# Minibinder design against a Pseudonocardia single-stranded DNA-binding protein

The target is a single-stranded DNA-binding protein from Pseudonocardia, possibly one domain of it.

Target sequence: MNKITVHGNVTDKPTLRFARSGVPVATFTVATNRRRLNRGTGRWVDLPAVFHRVVCFNGLAENVAASLDKGATVAVTGEFADDSFKREDGTSVRRIQIEAADVAASLRYASATLDKNPRNGSDAAAAEPGDEARADRDDTGGEPAESDAGDRPSLELVGSE

Starting binder sequence: GRAERLRAELQEIDVQTPEGQGEFLRFLAKNDPAMAREARGEMRALLRANPGLSPDELARRNRVILVRFAVREFRKLMAQ

Modelled complex:
Amino acid sequence: MNKITVHGNVTDKPTLRFARSGVPVATFTVATNRRRLNRGTGRWVDLPAVFHRVVCFNGLAENVAASLDKGATVAVTGEFADDSFKREDGTSVRRIQIEAADVAASLRYASATLDKNPRNGSDAAAAEPGDEARADRDDTGGEPAESDAGDRPSLELVGSE
Amino acid sequence: GRAERLRAELQEIDVQTPEGQGEFLRFLAKNDPAMAREARGEMRALLRANPGLSPDELARRNRVILVRFAVREFRKLMAQ
């Protein structure tokens, strides 16, 4: 499996839907702008944008749907997934998307106030309240253990870069 | 049944827009009045705690509240 990170701007407000299983699903598109140097003029030339369709699930989907608008600058880390389908008229549509493990809002051009997700009694109808079995993994710098909704940070900050 | 119909109706409401937020609140008032009261209570508390918010900022904060309530309501309807 290949994990990728793409950077860009959200082209339209994310769409929130619910799968038949009840899982919240958010989708949006990220436009990655590209440039190259024109060697003859010394000026940067814009290239056509690359568009990435992104899908998010569970708590990440909820936070994305609540937080992102058109124009937001983000980094998305995830894996490619094939979401091809047939239309009602039998036409096949090839669609490749990124199944996001994480979506990070860039603070390059904006400030943010963060709200921590609630874990109150609204989830008490679940068979097992709490998630203590998955929250106790301790490692010194490896991948974090998944503990809720499958969210984990995948963007690594390196100060020397 | 009833829960299946309501899930289908909720699926068609775009709570991320002001128009859809109004539609969602009407949906709750009709179909889950206790949830509606809780949602409106949080919206009123937000306004009281933040009287200087612009209309745009208030709308963004209400979106956070109502997306959360939409997920809660959908999950509740799945359990029925």

All structures and binding changes described here are computational predictions, not laboratory measurements.

## 1. Arg72→Leu/Phe74→Leu

Both positions are on the binder's helix 4. Arg72 has no lasting contact with the target, while Phe74 rests against target Phe18 and Gly22.

The mutant underperforms in silico, so the starting design remains the parent. The binder shifts, Leu72 stays unengaged, and Leu74 reaches Phe18 but not Gly22. Leucine may cover this patch less well than a ring, though the two changes are not separated.

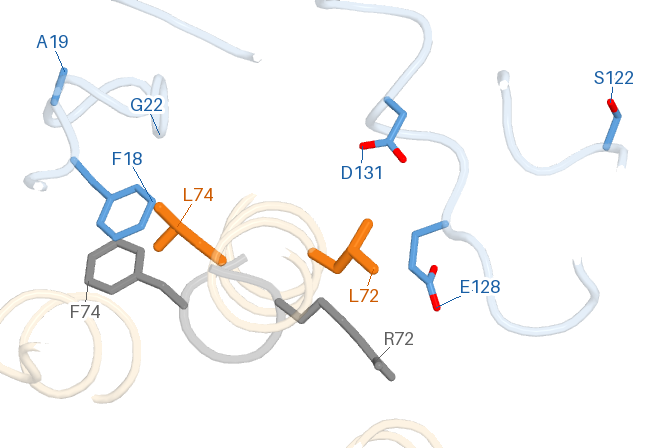
Arg72→Leu/Phe74→Leu near target Phe18 and Gly22, with old side chains in gray, new ones in orange and target residues in blue. Each close-up shows one of several predicted models, with close polar atoms joined by dashes; only those that persist from model to model count as bonds in the text.

## 2. Gln11→Phe/Arg63→Lys/Val71→Ala

Gln11, on helix 1, lies against target Phe18 and hydrogen-bonds to its backbone. On helix 4, Arg63 touches target Ala66, bonds to the backbone of Ala65 and Leu68, and forms a salt bridge with Asp69. Val71 meets target Phe18, Pro24 and Glu62.

These changes are predicted to diminish binding sharply and are dropped. No reliable binding mode emerges. Phenylalanine cannot replace glutamine's hydrogen bond, lysine has fewer donors than arginine, and alanine fills less space than valine, so any of them could be responsible.

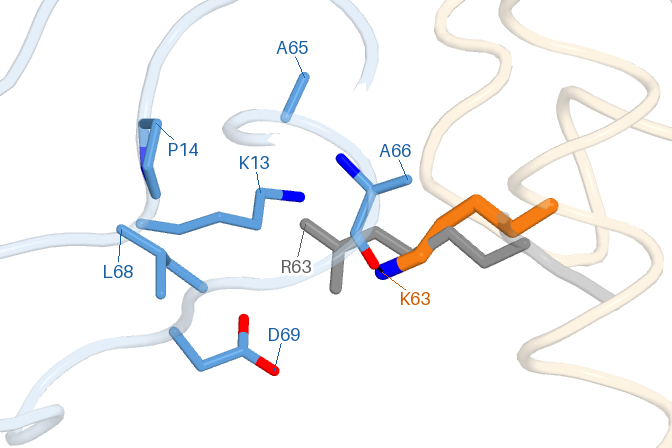
Arg63→Lys with target Ala65, Ala66, Leu68 and Asp69.

## 3. Arg63→Leu/Arg68→Gln

Binder Arg63 holds the target's Ala65–Asp69 stretch, and Arg68, further along helix 4, leans on target Pro118.

This mutant ranks worse and is not kept. Leu63 retains only the Ala66 contact, and Gln68 just grazes Glu62. As the binder moves, its Arg61 gains a salt bridge to target Asp115, but its Asp14 loses one to Lys13 and its Val67 leaves Ala66. Losing Arg63's polar bonds is a plausible cause.

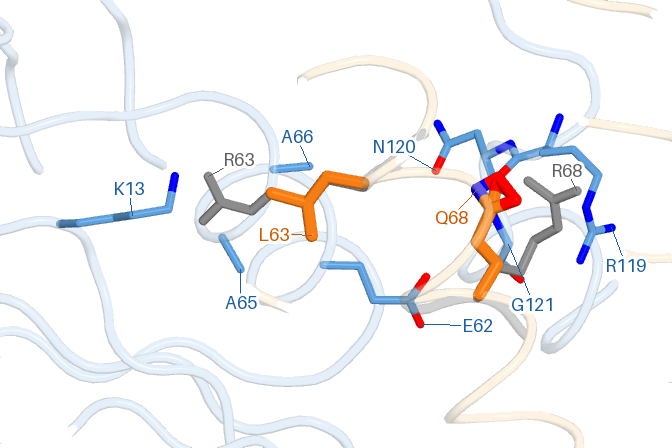
Arg63→Leu/Arg68→Gln near target Glu62, Ala65 and Ala66, with the old binder overlaid on the new pose.

## 4. Val67→Leu/Arg68→Trp

Val67, on helix 4, sits against target Glu62 and Ala66, and its neighbor Arg68 touches target Pro118.

The result is a much poorer predicted binder, and the parent stands. The complex is too uncertain for contacts to be read. Extra bulk at adjacent positions may keep helix 4 from settling against the target's helix.

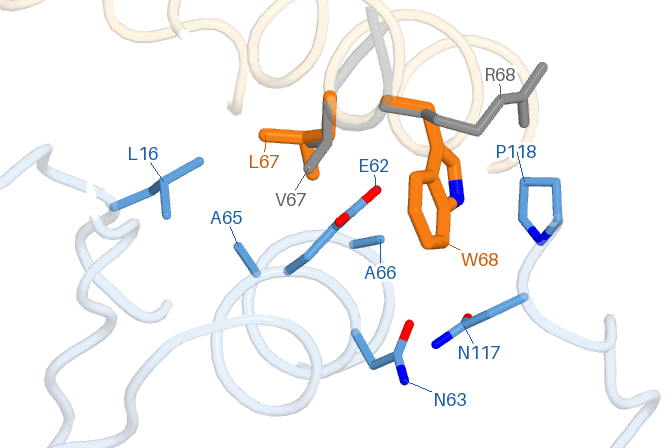
Val67→Leu/Arg68→Trp, overlaid on the earlier design's pose, near target Glu62, Ala66 and Pro118.

## 5. Met35→Leu

Met35 is on helix 3 and makes no consistent contact with the target.

The mutant ranks about level with the parent, which is retained. Although the pose moves, Leu35 also stays off the target, as suits a conservative swap outside the interface.

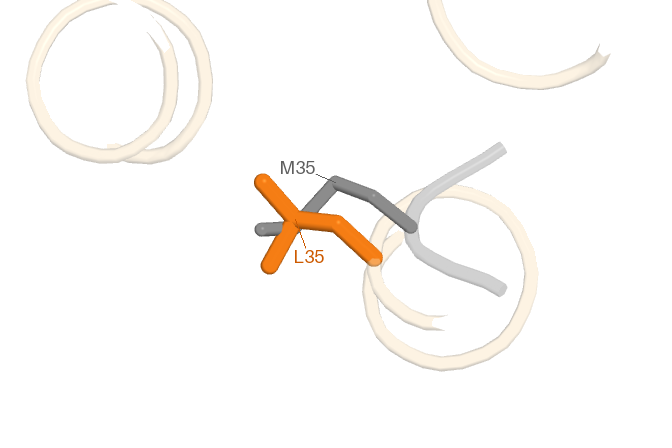
Met35→Leu, with no target residue near enough to be drawn.

## 6. Glu42→Lys/Arg75→Gln

Glu42, on helix 3, has no regular target partner. Arg75, on helix 4, only brushes target Pro24.

The pair is predicted to boost binding, and this mutant becomes the parent. Gln75 hydrogen-bonds to the backbone of target Gly22, and in the adjusted pose binder Arg68 gains a hydrogen bond to target Asn117. Lys42 remains unengaged. The Gln75 bond is the most visible explanation, but this mutant alone cannot divide the credit.

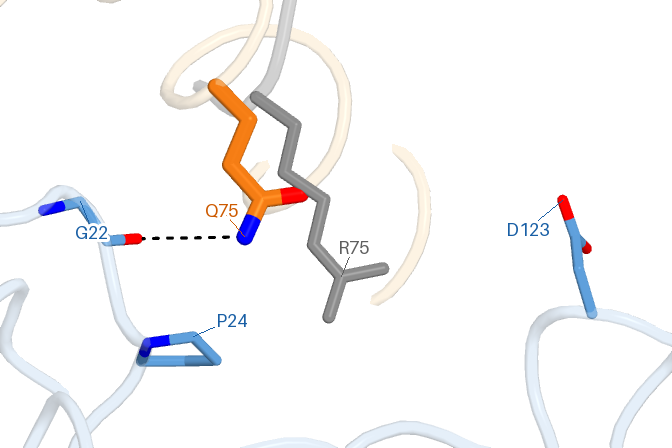
Arg75→Gln with target Gly22, Pro24 and Asp123.

## 7. Arg63→Phe

In the new parent, Arg63 hydrogen-bonds to the backbone of target Ala65, Ala66 and Leu68, lies against Ala66 and pairs with Asp69.

Predicted binding falls steeply, and the change is rejected. Phe63 touches Ala65 and Ala66 but makes none of the polar bonds. The binder shifts, its Asp14 parts from target Lys13, and its Val67 loses both alanines. This single change suggests that nonpolar contact cannot replace a guanidinium group, which can serve backbone carbonyls and a carboxylate together.

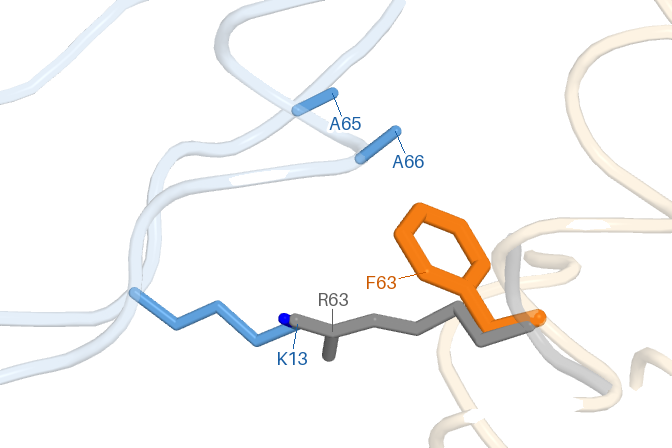
Arg63→Phe near target Lys13, Ala65 and Ala66, with the old binder overlaid on the new pose.

## 8. Ala70→Lys

Ala70, on helix 4, is only just within reach of target Phe18.

The mutant outperforms the parent in silico and replaces it. Lys70 now lies against Phe18. Its long aliphatic stem probably covers ring surface that alanine cannot reach, while its charged tip can stay in water.

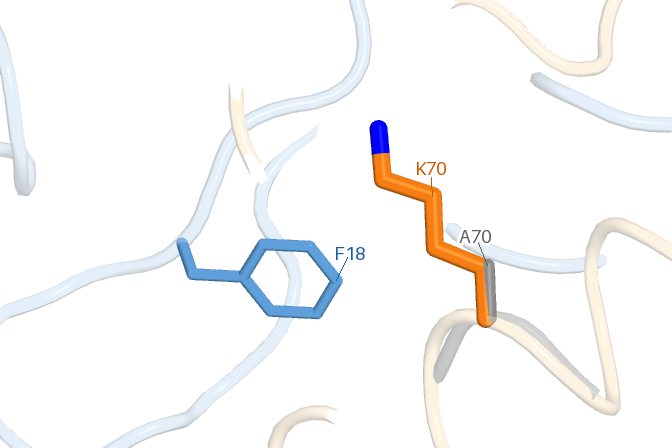
Ala70→Lys beside target Phe18, with the old binder overlaid on the new pose.

## 9. Arg68→Tyr/Val71→Tyr

Binder Arg68 now touches target Pro118 and hydrogen-bonds to Asn117 and the Asp115 backbone. Val71 sits among target Phe18, Pro24 and Glu62.

This mutant ranks far worse, and neither change is carried forward. It has no dependable docked structure. A tyrosine may be too large for Val71's niche, and the other may fail to replace Arg68's bonds.

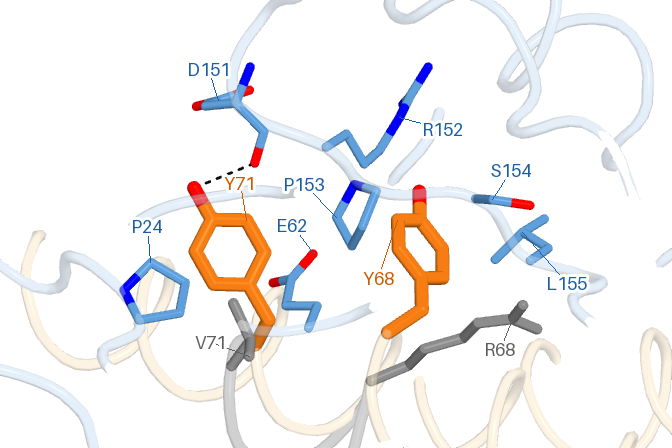
Arg68→Tyr/Val71→Tyr with target Pro24, Glu62 and Asp151–Leu155.

## 10. Gln16→Trp/Lys42→Ser

Gln16, in a binder loop, touches target Lys13 and Ala65 and hydrogen-bonds to the backbone of Pro14 and Ala65. Lys42 is away from the interface.

The changes are predicted to diminish binding, so the parent is unchanged. Trp16 spreads over target Lys13 and Ala66–Asp69 without glutamine's hydrogen bonds, and Ser42 finds no partner. In the altered pose, binder Arg63 loses its bonds to Ala65 and Leu68, Gln11 trades the Phe18 backbone for that of Leu16, and Arg61 pairs with target Asp115. Broader contact apparently does not make up for the disturbed polar network, though Ser42 may contribute.

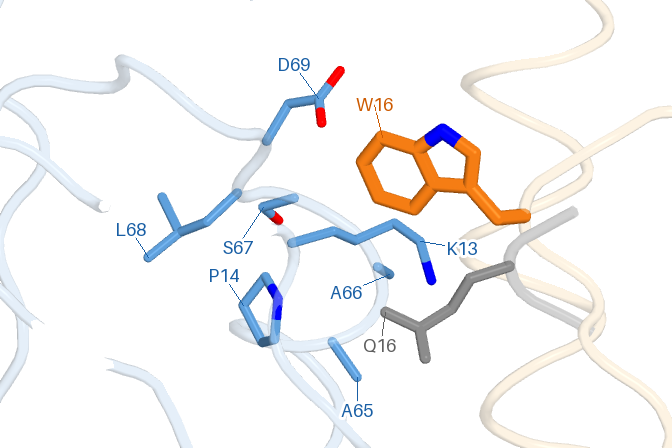
Gln16→Trp with target Lys13, Pro14 and Ala65–Asp69.

## 11. Val67→Ala

Binder Val67 fits against Glu62, Ala65 and Ala66 on the target's helix.

The mutant underperforms by a wide margin in silico and is discarded. The binder can no longer be placed with confidence. Since only two methyl groups are removed, close packing here seems central to the interface. The poor result with leucine in mutant 4 would fit a tight size limit, but Arg68 also changed there.

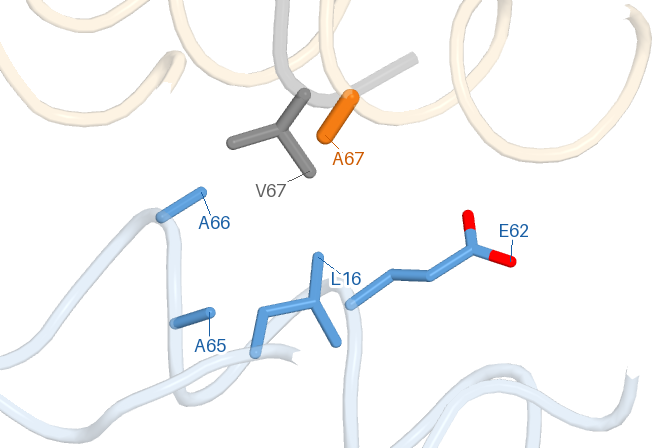
Val67→Ala with target Leu16, Glu62, Ala65 and Ala66.

## 12. Gln75→Arg

Binder Gln75 hydrogen-bonds to the backbone of target Gly22. This change restores the starting residue.

The reversion is a poorer predicted binder, so Gln75 stays. The pose shifts, and Arg75 merely skims Gly22, Pro24 and Asn58. This isolates a benefit of glutamine, whose shorter side chain probably places its amide at the right distance from the backbone.

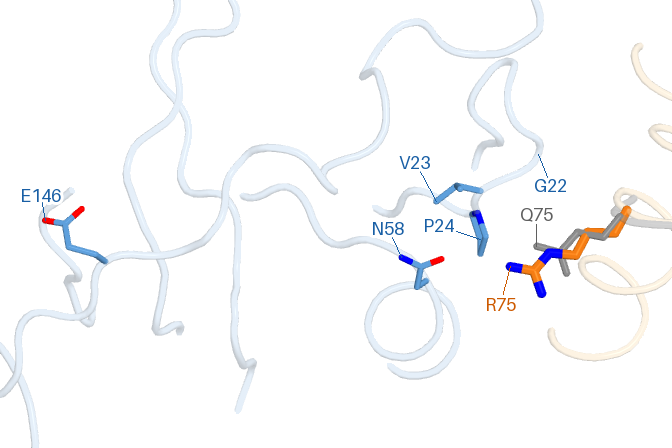
Gln75→Arg with target Gly22, Pro24 and Asn58.

## 13. Lys42→Ile/Arg63→Tyr/Arg68→Trp

Lys42 has no target partner. Binder Arg63 grips the target's Ala65–Asp69 stretch, and Arg68 meets target Asp115, Asn117 and Pro118.

The mutant ranks far below the parent and is set aside. No credible complex is obtained. Tyrosine at 63 probably shares the drawback of phenylalanine, although the other changes could add to the loss.

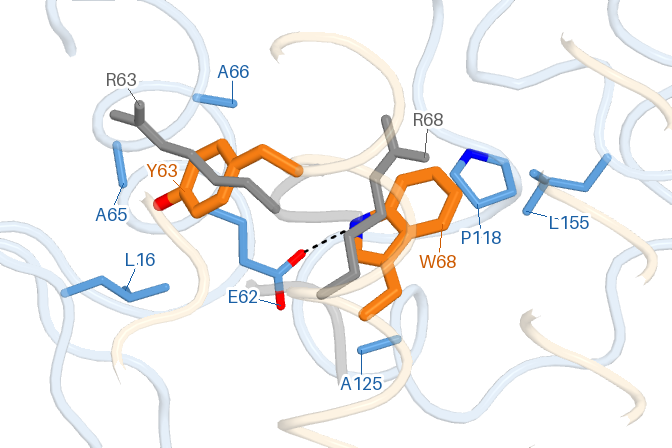
Arg63→Tyr/Arg68→Trp near target Glu62, Ala65, Ala66 and Pro118.

## 14. Gln11→Asp/Glu38→Thr

In this parent, Gln11 touches target Arg17 and Val158 and bonds to the Phe18 backbone. Glu38, on helix 3, makes no persistent contact.

Predicted binding is essentially unchanged, and the parent is kept. With the binder repositioned, Asp11 lies against Arg17 and forms a salt bridge with it, while Thr38 faintly touches target Glu132. The new charge pair may roughly offset the lost backbone bond.

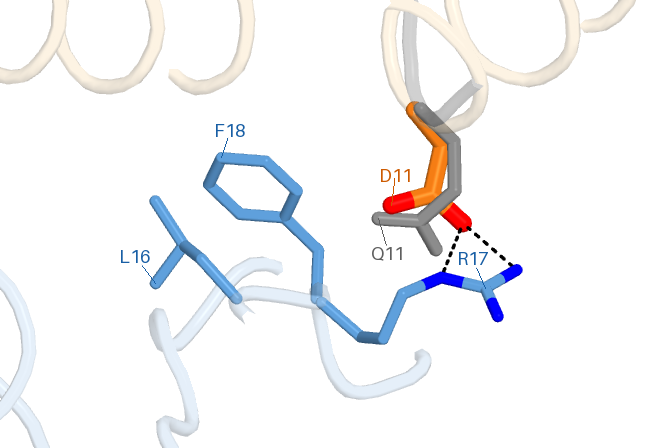
Gln11→Asp near target Leu16, Arg17 and Phe18, with the old binder overlaid on the new pose.

## 15. Glu38→Lys/Arg63→Ser/Phe74→His

Glu38 is unengaged, Arg63 bonds to the target's Ala65–Asp69 stretch, and Phe74 touches target Phe18, Gly22 and Val158.

This is a far poorer predicted binder and goes no further. His74 still meets Phe18 and Gly22, but neither Lys38 nor Ser63 holds on to the target. The binder shifts, and its Arg68 turns to target Glu62 and Asn63. Binder Asp14, Gln16 and Val67 lose target Lys13, Ala65 and Glu62, respectively. Removing Arg63 is the likeliest cause, given mutant 7.

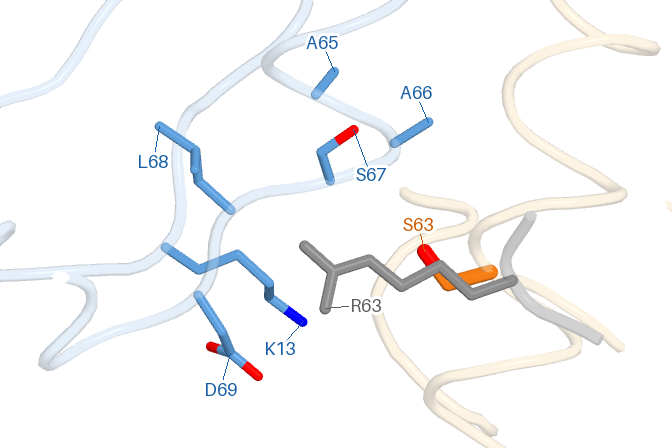
Arg63→Ser with target Ala65, Ala66, Leu68 and Asp69.

## 16. Arg7→Lys/Ala59→Phe/Met78→Ala

Arg7 on helix 1 and Ala59 on helix 4 have no stable target contacts. Met78, also on helix 4, rests on target Ser21 and Gly22.

The mutant outperforms the parent in silico and is adopted. Lys7 grazes target Arg20, Phe59 stays unengaged, and Ala78 only skims Arg20–Gly22. Binder Gln11 and Gln75 gain packing against target Phe18 and Gly22, respectively. Meanwhile, Gln16 loses its packing against Ala65, and Arg63 its bonds to Ala65 and Leu68. A smaller residue at 78 might let the helix settle closer, but the contacts do not clearly explain the gain or single out one change.

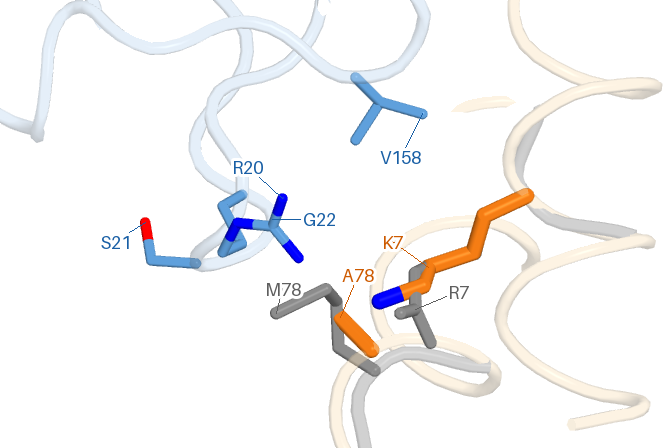
Arg7→Lys/Met78→Ala near target Arg20, Ser21 and Gly22, with the old binder overlaid on the new pose.

## The best design

Mutant 16 ranks best overall, far above the starting design, and its predicted interface is confident. It carries Arg7→Lys/Glu42→Lys/Ala59→Phe/Ala70→Lys/Arg75→Gln/Met78→Ala.

Final binder sequence: GRAERLKAELQEIDVQTPEGQGEFLRFLAKNDPAMAREARGKMRALLRANPGLSPDELFRRNRVILVRFKVREFQKLAAQ

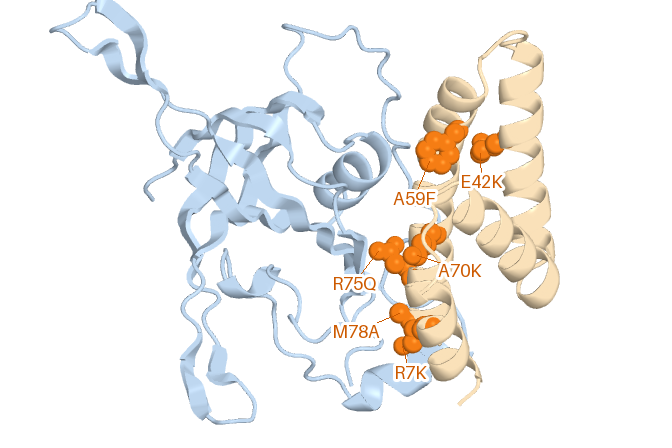
The whole final complex, with the target in pale blue, the binder in pale orange and side chains that differ from the start as orange spheres.

## What the predictions favor

Binder helix 4 carries most of the interface. The predictions favor arginine at 63, bonding to the target's Ala66 backbone and Asp69, and valine at 67, fitted against Glu62, Ala65 and Ala66. Around target Phe18 and Gly22, they favor a long side chain such as lysine at 70 and a glutamine at 75 that can bond to the backbone. Single changes support each of these choices.

Val71 against target Phe18, Pro24 and Glu62, Phe74 against Phe18 and Gly22, and Arg68 against Pro118 also look worth keeping, although they were changed only in combination.

Outside helix 4, polar side chains suit the target. Binder Gln16 bonds to the Pro14 and Ala65 backbone, while Asp14 and Glu12 pair with target Lys13 and Arg17. Position 11 appears to accept either glutamine, for the Phe18 backbone, or aspartate, for Arg17.

The predictions argue against replacing Arg63, shrinking Val67 or restoring arginine at 75. With less certainty, they also disfavor large aromatics at binder positions 16, 68 and 71, where a close fit and well-placed hydrogen bonds seem to count for more than added bulk.